# Designing a minibinder for a Rosoideae SKP1-like protein

How can a small protein cover a helical surface where leucines and alanines lie among charged and amide side chains? It must shield the nonpolar patches from water without leaving polar groups unpaired. That is the problem posed by this SKP1-like protein from Rosoideae, shown in what may be a single domain.

Target sequence: MSKVVRLRSSNNEVFEAAECMITMSKTIRTMINRFQDDQVVIIPLERVDSKTLATVREWCENHVTKSTQKQHQFVEGLDVDVLLHLLNTANYLDMKELGDHMREAIAERAQRKALEEIDPRSFHATVF

Starting binder, a 63-residue design with two helices: MSWEEYLKSMFQKYLDEFIKEEYGDPDGPEDYEKKAKEYIEDFVEIFEEVRRRLRRRRRRRSR

Modelled complex:
């Protein structure tokens, strides 16, 4: 029988860890292994507040259900400051796929900035 | 502002906020140094990804 795993946020909210988060976070799995004899495990995440954990949970659920369009729309709705915060959270929780996606999303935002400066109309008329 | 400057300013803003906000409470110099290294590595990886994307676009236009 699997353990009951709960996460405690930096603002002391406790909720059940989604299986997808356990699967994707090496930090969470490592902490679970430290409590081999316990049937209930509460993992303190002192650097991640409950809002951020909820955001990570939604990302994980979209990822494991292969809901690519929903995941794209979800990430497109985030401000870049949130993307950077999630990138740092991914490093803290050792979530490779989340980190990879946040790096790609930030790169896409920077690429858009570059392409805005090279308007096709402006490029034809004014660059040369 | 170039995309390089845009990306640099974005990462610098978050680094300044990291120092200011979470983090006038010392986790110790070693933890800060590790976090800063990871952050710089992320910046470099993202910077190179944007360069790759822009090179692919130029190649497509030159055909």
């Amino acid at each position: 029988m699997s353990k009951v795993v709960r996460l405690r946020s930096s603002n002391n909210e406790v909720f059940e860890a989604a299986e997808c988060m356990i699967t994707m976070s090496k930090t969470i799995r490592t902490m679970i292994n430290r409590f081999q004899d316990d049937q209930v495990v509460i993992i303190p995440l002192e650097r991640v507040d409950s809002k951020t954990l909820a955001t990570v949970r939604e990302w994980c659920e979209n990822h494991v259900t292969k809901s690519t369009q929903k995941q794209h729309q979800f990430v497109e709705g985030l401000d870049v400051d949130v993307l950077l915060h999630l990138l740092n959270t991914a490093n803290y929780l050792d979530m490779k796929e989340l980190g990879d996606h946040m790096r790609e999303a930030i790169a896409e935002r920077a690429q858009r900035k570059a392409l805005e400066e090279i308007d096709p109309r402006s490029f034809h008329a004014t660059v040369f | 502002m170039s995309w390089e400057e845009y990306l640099k300013s974005m990462f610098q803003k978050y680094l300044d906020e990291f120092i200011k906000e979470e983090y006038g409470d010392p986790d110790g110099p070693e933890d800060y140094e590790k976090k800063a290294k990871e952050y710089i590595e992320d910046f470099v990886e993202i910077f190179e990804e944007v360069r790759r994307r822009l090179r692919r676009r130029r190649r497509r236009r030159s055909r």

All structures here are computed, and so is every verdict on whether binding strengthens, weakens or holds; none is measured. Each step mutates the binder's parent sequence, meaning the best design so far, and is compared with it.

## E45Y and E49V

Q: What do E45Y and E49V do in the second helix?

A: They are predicted to improve binding and are carried forward. Tyr45 trades a salt bridge with target Arg103 for packing alone, while Val49 only grazes target Ala107. Binder Val50 also gains contact with target Gln111. Nonpolar coverage may suit this patch better than the two carboxylates.

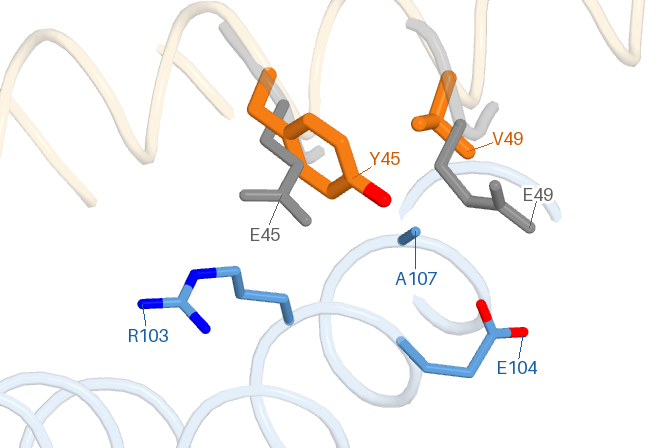
E45Y and E49V near target Arg103, Glu104 and Ala107, with old side chains gray, new ones orange and target residues blue. The close-ups each come from a single predicted structure, whose polar contacts are dashed; some don't hold up in repeat predictions, and the text doesn't count them.

## M10F and D42F

Q: How do two phenylalanines, M10F and D42F, fare?

A: The pair is computed to be strongly unfavorable, with no reliable pose. In the parent sequence, Met10 rests on target Val80 and Leu84, and Asp42 makes polar bonds to target Asn91 and Arg103. Phenylalanine cannot supply those bonds and may crowd either site.

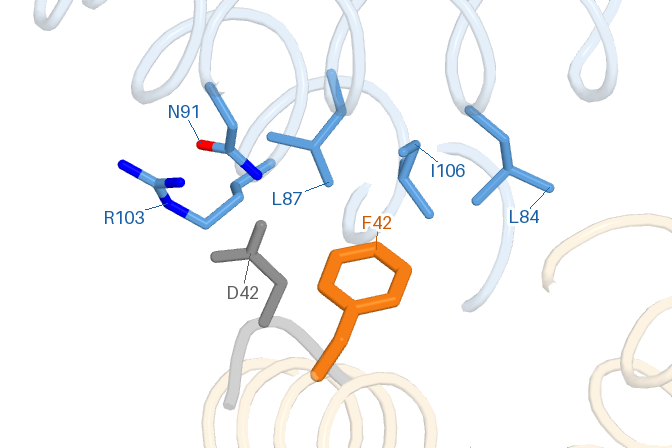
D42F with target Leu84, Leu87, Asn91, Arg103 and Ile106.

## F18W and Y23A

Q: What follows from F18W and Y23A in the first helix?

A: Binding is predicted to improve, and both mutations stay. Neither position touches the target steadily before or after, so contacts do not explain the gain.

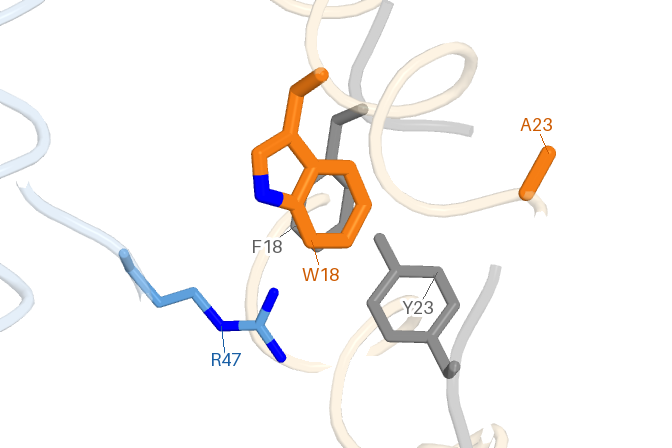
F18W and Y23A, with target Arg47.

## W3V and Y14Q

Q: What if W3V and Y14Q replace two aromatic rings?

A: This is predicted to impair binding severely, leaving the pose uncertain. The parent's Trp3 covers target Ala110 and Ala114, which valine may be too short to reach. Its Tyr14 packs against target Leu84 and hydrogen-bonds to His85 and Asn88. Either loss could matter.

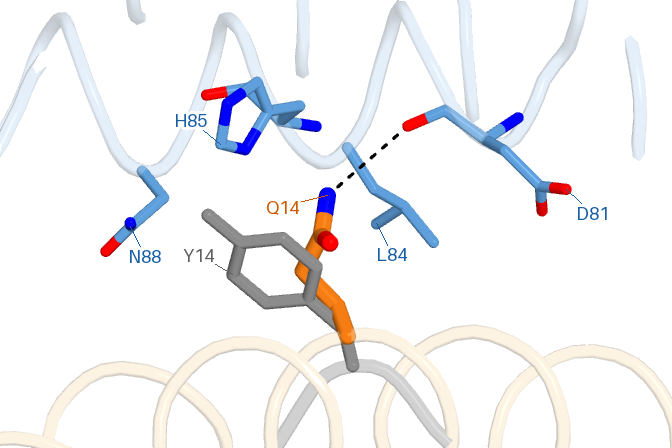
Y14Q with target Asp81, Leu84, His85 and Asn88.

## E38Q and R57E

Q: How do the charge changes E38Q and R57E turn out?

A: They are computed to be favorable and join the parent sequence. Neutral Gln38 packs against target Asn91, which glutamate only brushed. Glu57 largely withdraws from target Leu115, and binder Tyr14 loses its hydrogen bond to target His85. The closer fit at Asn91 may outweigh those losses.

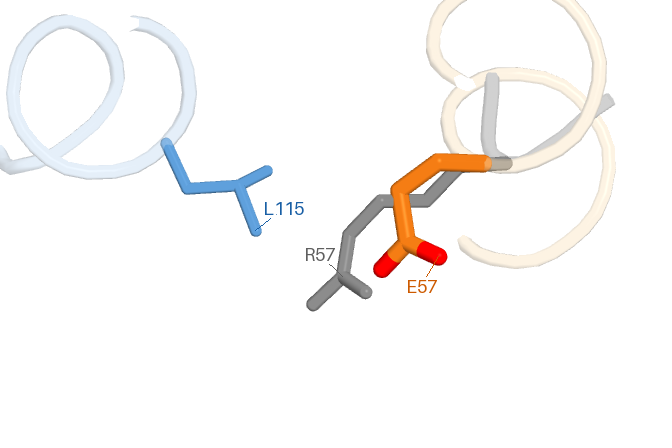
R57E beside target Leu115.

## Y6F, Y39L and V50A

Q: What comes of combining Y6F, Y39L and V50A?

A: The step is computed to be highly unfavorable, and no dependable pose emerges. The parent's Tyr6 lies against target Arg109, Ala110 and Lys113, and its Val50 against Ala107, Ala110 and Gln111. Tyr39 has no steady contact. Trimming either interface residue could loosen the fit.

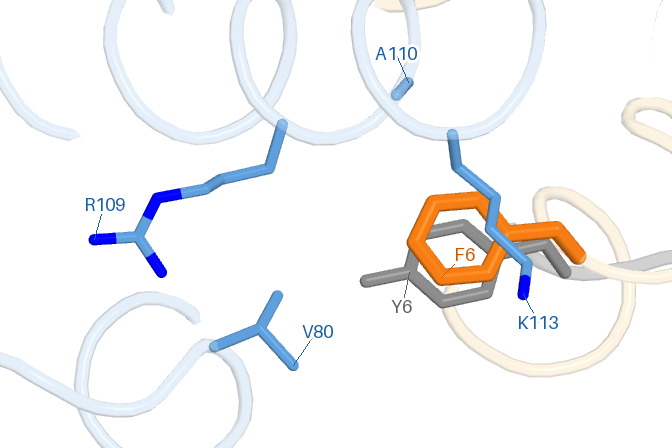
Y6F with target Val80, Arg109, Ala110 and Lys113.

## M10L, K20R and V50A

Q: How does the binder respond to M10L, K20R and V50A?

A: These are predicted to impair binding greatly, again without a trustworthy pose. The parent's Met10 contacts target Val80, Leu84 and Ile106, while Lys20 lacks a steady partner. V50A recurs, which makes it a suspect.

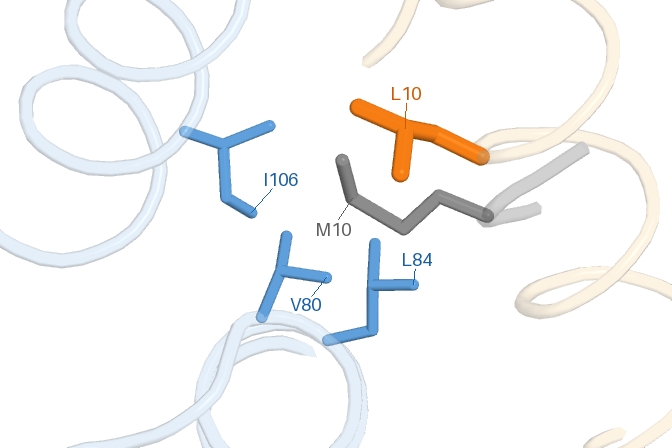
M10L with target Val80, Leu84 and Ile106.

## W3V, D27I and V50A

Q: What about W3V and V50A with the loop mutation D27I?

A: The trio is computed to be very unfavorable, and the pose is unresolved. Isoleucine cannot keep Asp27's salt bridge to target Arg47. Both other mutations shrink side chains that cover target Ala110, possibly leaving a gap.

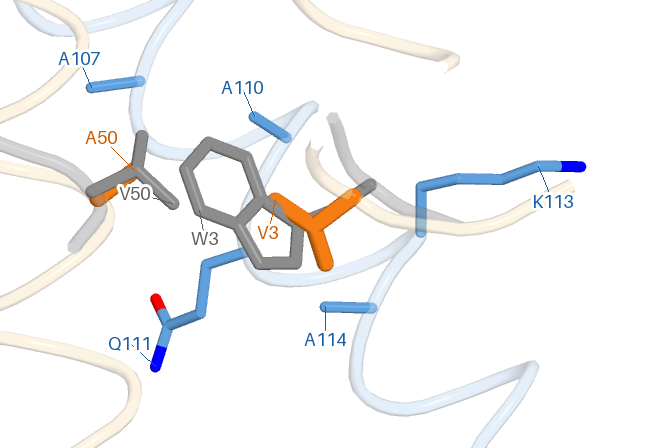
V50A and W3V with target Ala107, Ala110, Gln111, Lys113 and Ala114.

## M10L, Y14Q and Y39F

Q: What happens when M10L, Y14Q and Y39F come together?

A: This step is predicted to improve binding and gives the new parent sequence. Leu10 keeps target Val80 and Leu84 and exchanges Ile106 for Asp81. Gln14 packs on target Leu84 and hydrogen-bonds to Asn88, where tyrosine was by now only packing. Phe39 has no steady contact, and binder Asp27 loses its bridge to target Arg47.

M10L and Y14Q are thus tolerated here, shifting suspicion for their earlier setbacks toward V50A and W3V.

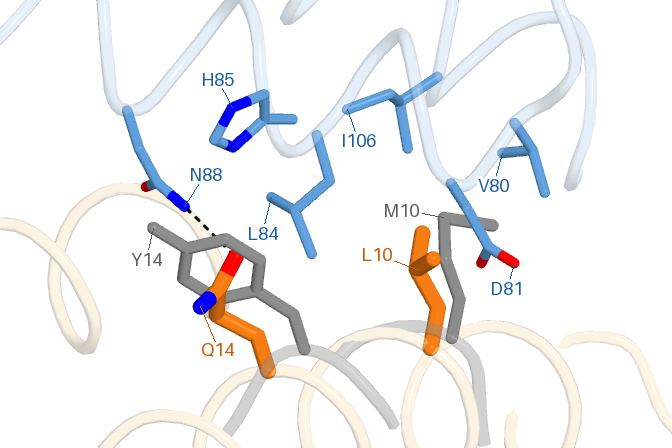
M10L and Y14Q with target Val80, Asp81, Leu84, His85, Asn88 and Ile106.

## L54V and R56E

Q: What is the effect of L54V and R56E?

A: Predicted binding is essentially unchanged, so the parent sequence stays. Val54 still covers target Ala114, and position 56 has no steady partner either way. New contacts with target Gln111, Leu115 and Ile118 bring no clear gain.

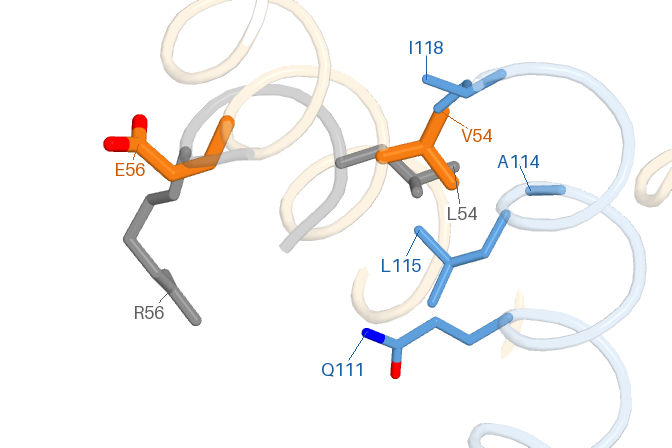
L54V and R56E with target Gln111, Ala114, Leu115 and Ile118.

## S2T and R61P

Q: What do S2T and R61P do near the binder's ends?

A: They are computed to be neutral and are not kept. Thr2 grazes target Glu117 as serine does, and Pro61 gives up only faint contacts with target Leu115, Ile118 and Ser122. Both positions appear peripheral.

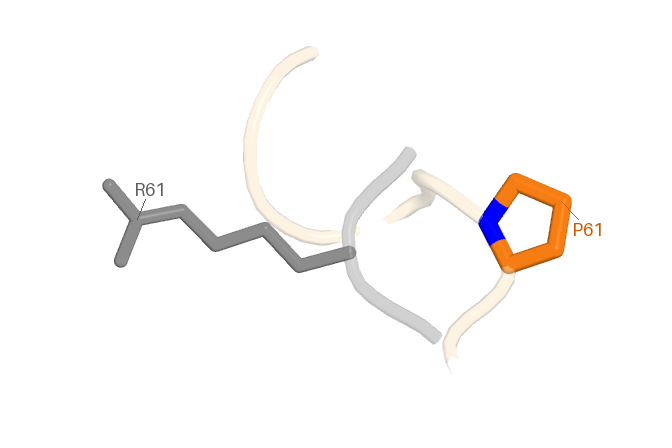
R61P, with the old binder laid onto the new pose and no target residue close enough to draw.

## F11Y and V50A

Q: How does F11Y fare alongside V50A?

A: The pair is predicted to impair binding sharply, with no credible pose. The parent's Phe11 packs on target Leu84, where a hydroxyl may fit poorly. Still, every step containing V50A has fared this way, suggesting that alanine is too small there, although it is never tested alone.

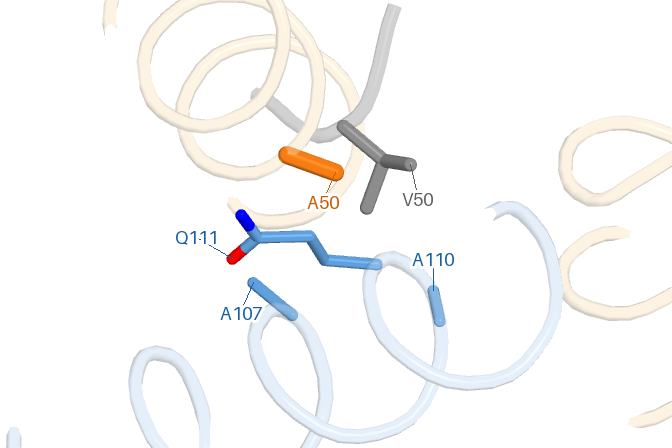
V50A with target Ala107, Ala110 and Gln111.

## Q14N and R53Q

Q: What results from the shorter side chains of Q14N and R53Q?

A: The result is computed to be strongly unfavorable. Asn14 keeps the hydrogen bond to target Asn88 but no longer reaches Leu84. Gln53 still packs on target Gln111 but lacks arginine's salt bridge to Glu104. Both reach and charge may count.

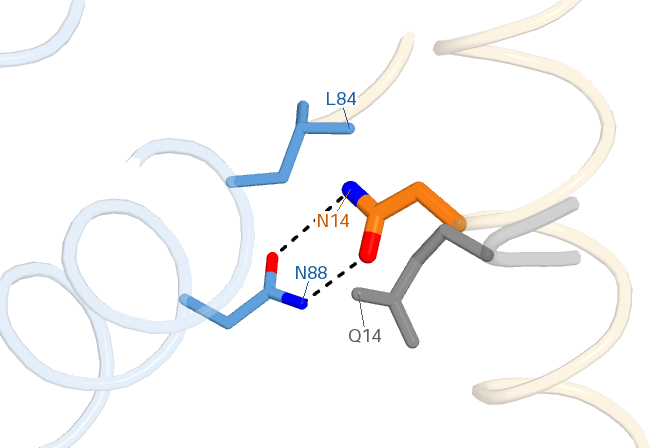
Q14N with target Leu84 and Asn88.

## L10M and R53N

Q: Where do L10M and R53N lead?

A: They are predicted to impair binding. Met10 regains target Ile106 and loses Asp81. Asn53 hydrogen-bonds to target Gln111, but the Glu104 salt bridge disappears again, and the new bond may be a poor substitute.

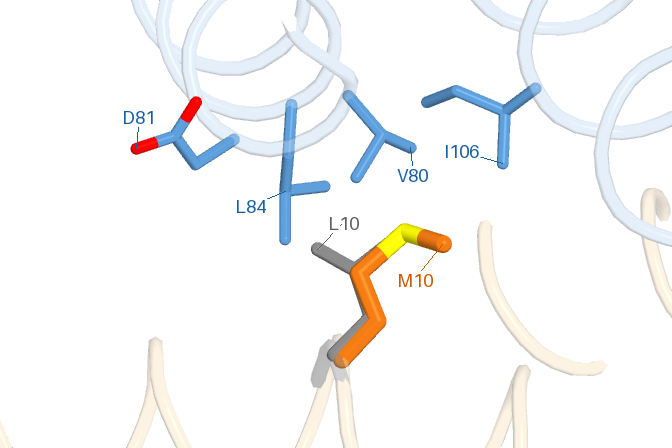
L10M with target Val80, Asp81, Leu84 and Ile106.

## E30K, R53A and R61H

Q: How do E30K, R53A and R61H perform?

A: Together they are computed to be highly unfavorable. Ala53 touches target Gln111 but cannot pair with Glu104, while Lys30 and His61 have no steady contacts. The first helix also loses packing on target Asp81, Leu84 and Arg109. The missing salt bridge is common to all the Arg53 replacements, making it a plausible cause.

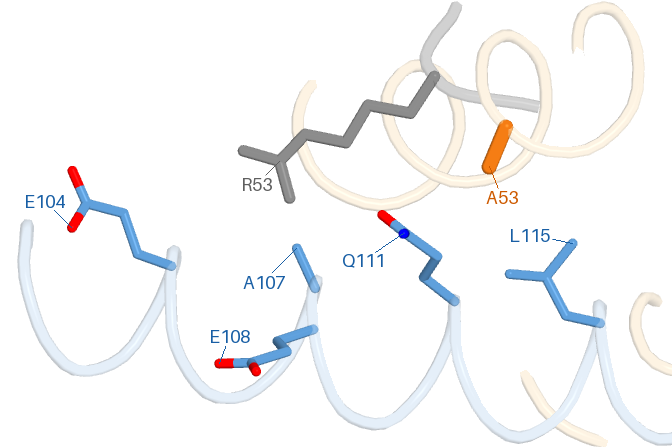
R53A with target Glu104, Ala107, Glu108, Gln111 and Leu115.

## D42N and E48R

Q: What happens with D42N and E48R?

A: The step is computed to be unfavorable. Asn42 stays against target Leu87, but its link to Arg103 becomes a hydrogen bond instead of a salt bridge, and its bond to Asn91 is lost. Arg48 has no steady contact, so the missing carboxylate at 42 is the likelier explanation.

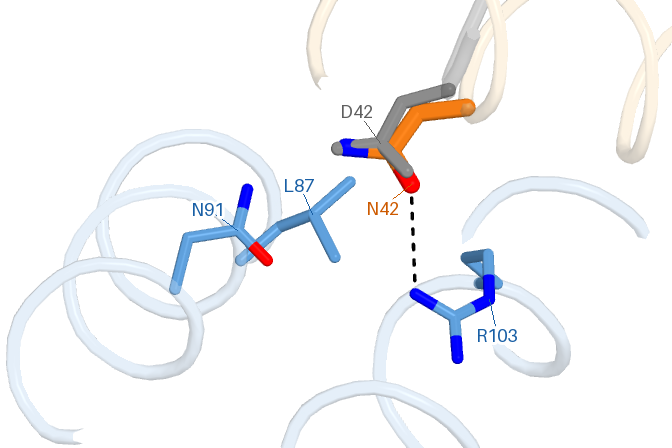
D42N with target Leu87, Asn91 and Arg103.

## L54G and R61A

Q: How does the binder fare with L54G and R61A?

A: Binding is predicted to be impaired. Gly54 leaves target Ala114, and Ala61 sheds only marginal contacts. Since valine at 54 and proline at 61 are tolerated, glycine's lack of a side chain and poor helix propensity probably matter more.

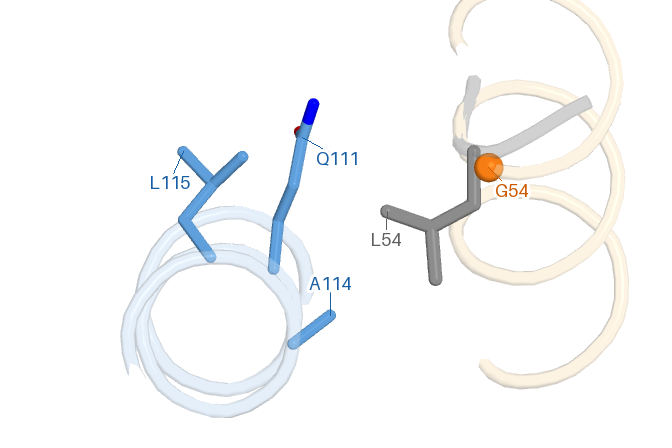
L54G with target Gln111, Ala114 and Leu115.

## L7M and K13G

Q: What do L7M and K13G do in the first helix?

A: They are predicted to impair binding severely. Met7 retains leucine's contact with target Ala110, but Gly13 loses the salt bridge to target Asp81 and may destabilize the helix. Binder Tyr6 and Leu10 also lose contact with target Arg109 and Asp81, respectively.

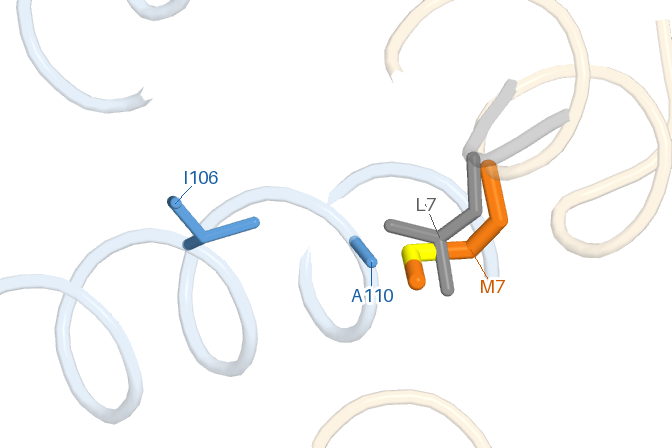
L7M with target Ile106 and Ala110.

## The final design and what the target wants

The best design comes from the M10L, Y14Q and Y39F step and also carries F18W, Y23A, E38Q, E45Y, E49V and R57E. It is predicted to bind far better than the start, with a confidently modelled interface.

Final binder: MSWEEYLKSLFQKQLDEWIKEEAGDPDGPEDYEKKAKQFIEDFVYIFEVVRRRLRRERRRRSR

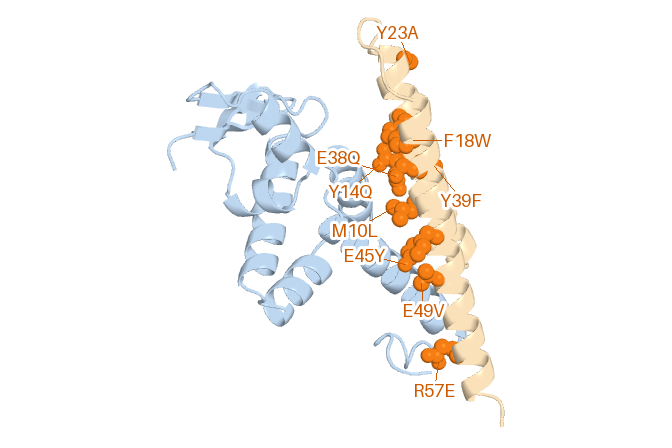
The final complex, with the target pale blue, the binder pale orange and side chains that differ from the start as orange spheres.

The predictions favor nonpolar coverage of the target's helices. Binder Leu10 and Phe11 cover target Leu84, while binder Trp3, Tyr6, Leu7, Ile46, Val50 and Leu54 cover the strip formed by target Ala107, Ala110 and Ala114. Such small target side chains seem to need enough bulk opposite them, though valine suffices at 54.

Around that core, the predictions favor complementary charges: binder Lys13 for target Asp81, binder Asp42 for target Arg103, and binder Arg53 for target Glu104. Uncharged binder residues fit alongside, with Gln14 reaching target Leu84 and Asn88, Gln38 against Asn91, and Tyr45 against Arg103.

They disfavor shrinking Trp3 or Val50, removing those three charges, putting glycine at 13 or 54, and introducing phenylalanine at both 10 and 42. Because mutations always come in groups, each single-position preference remains an inference.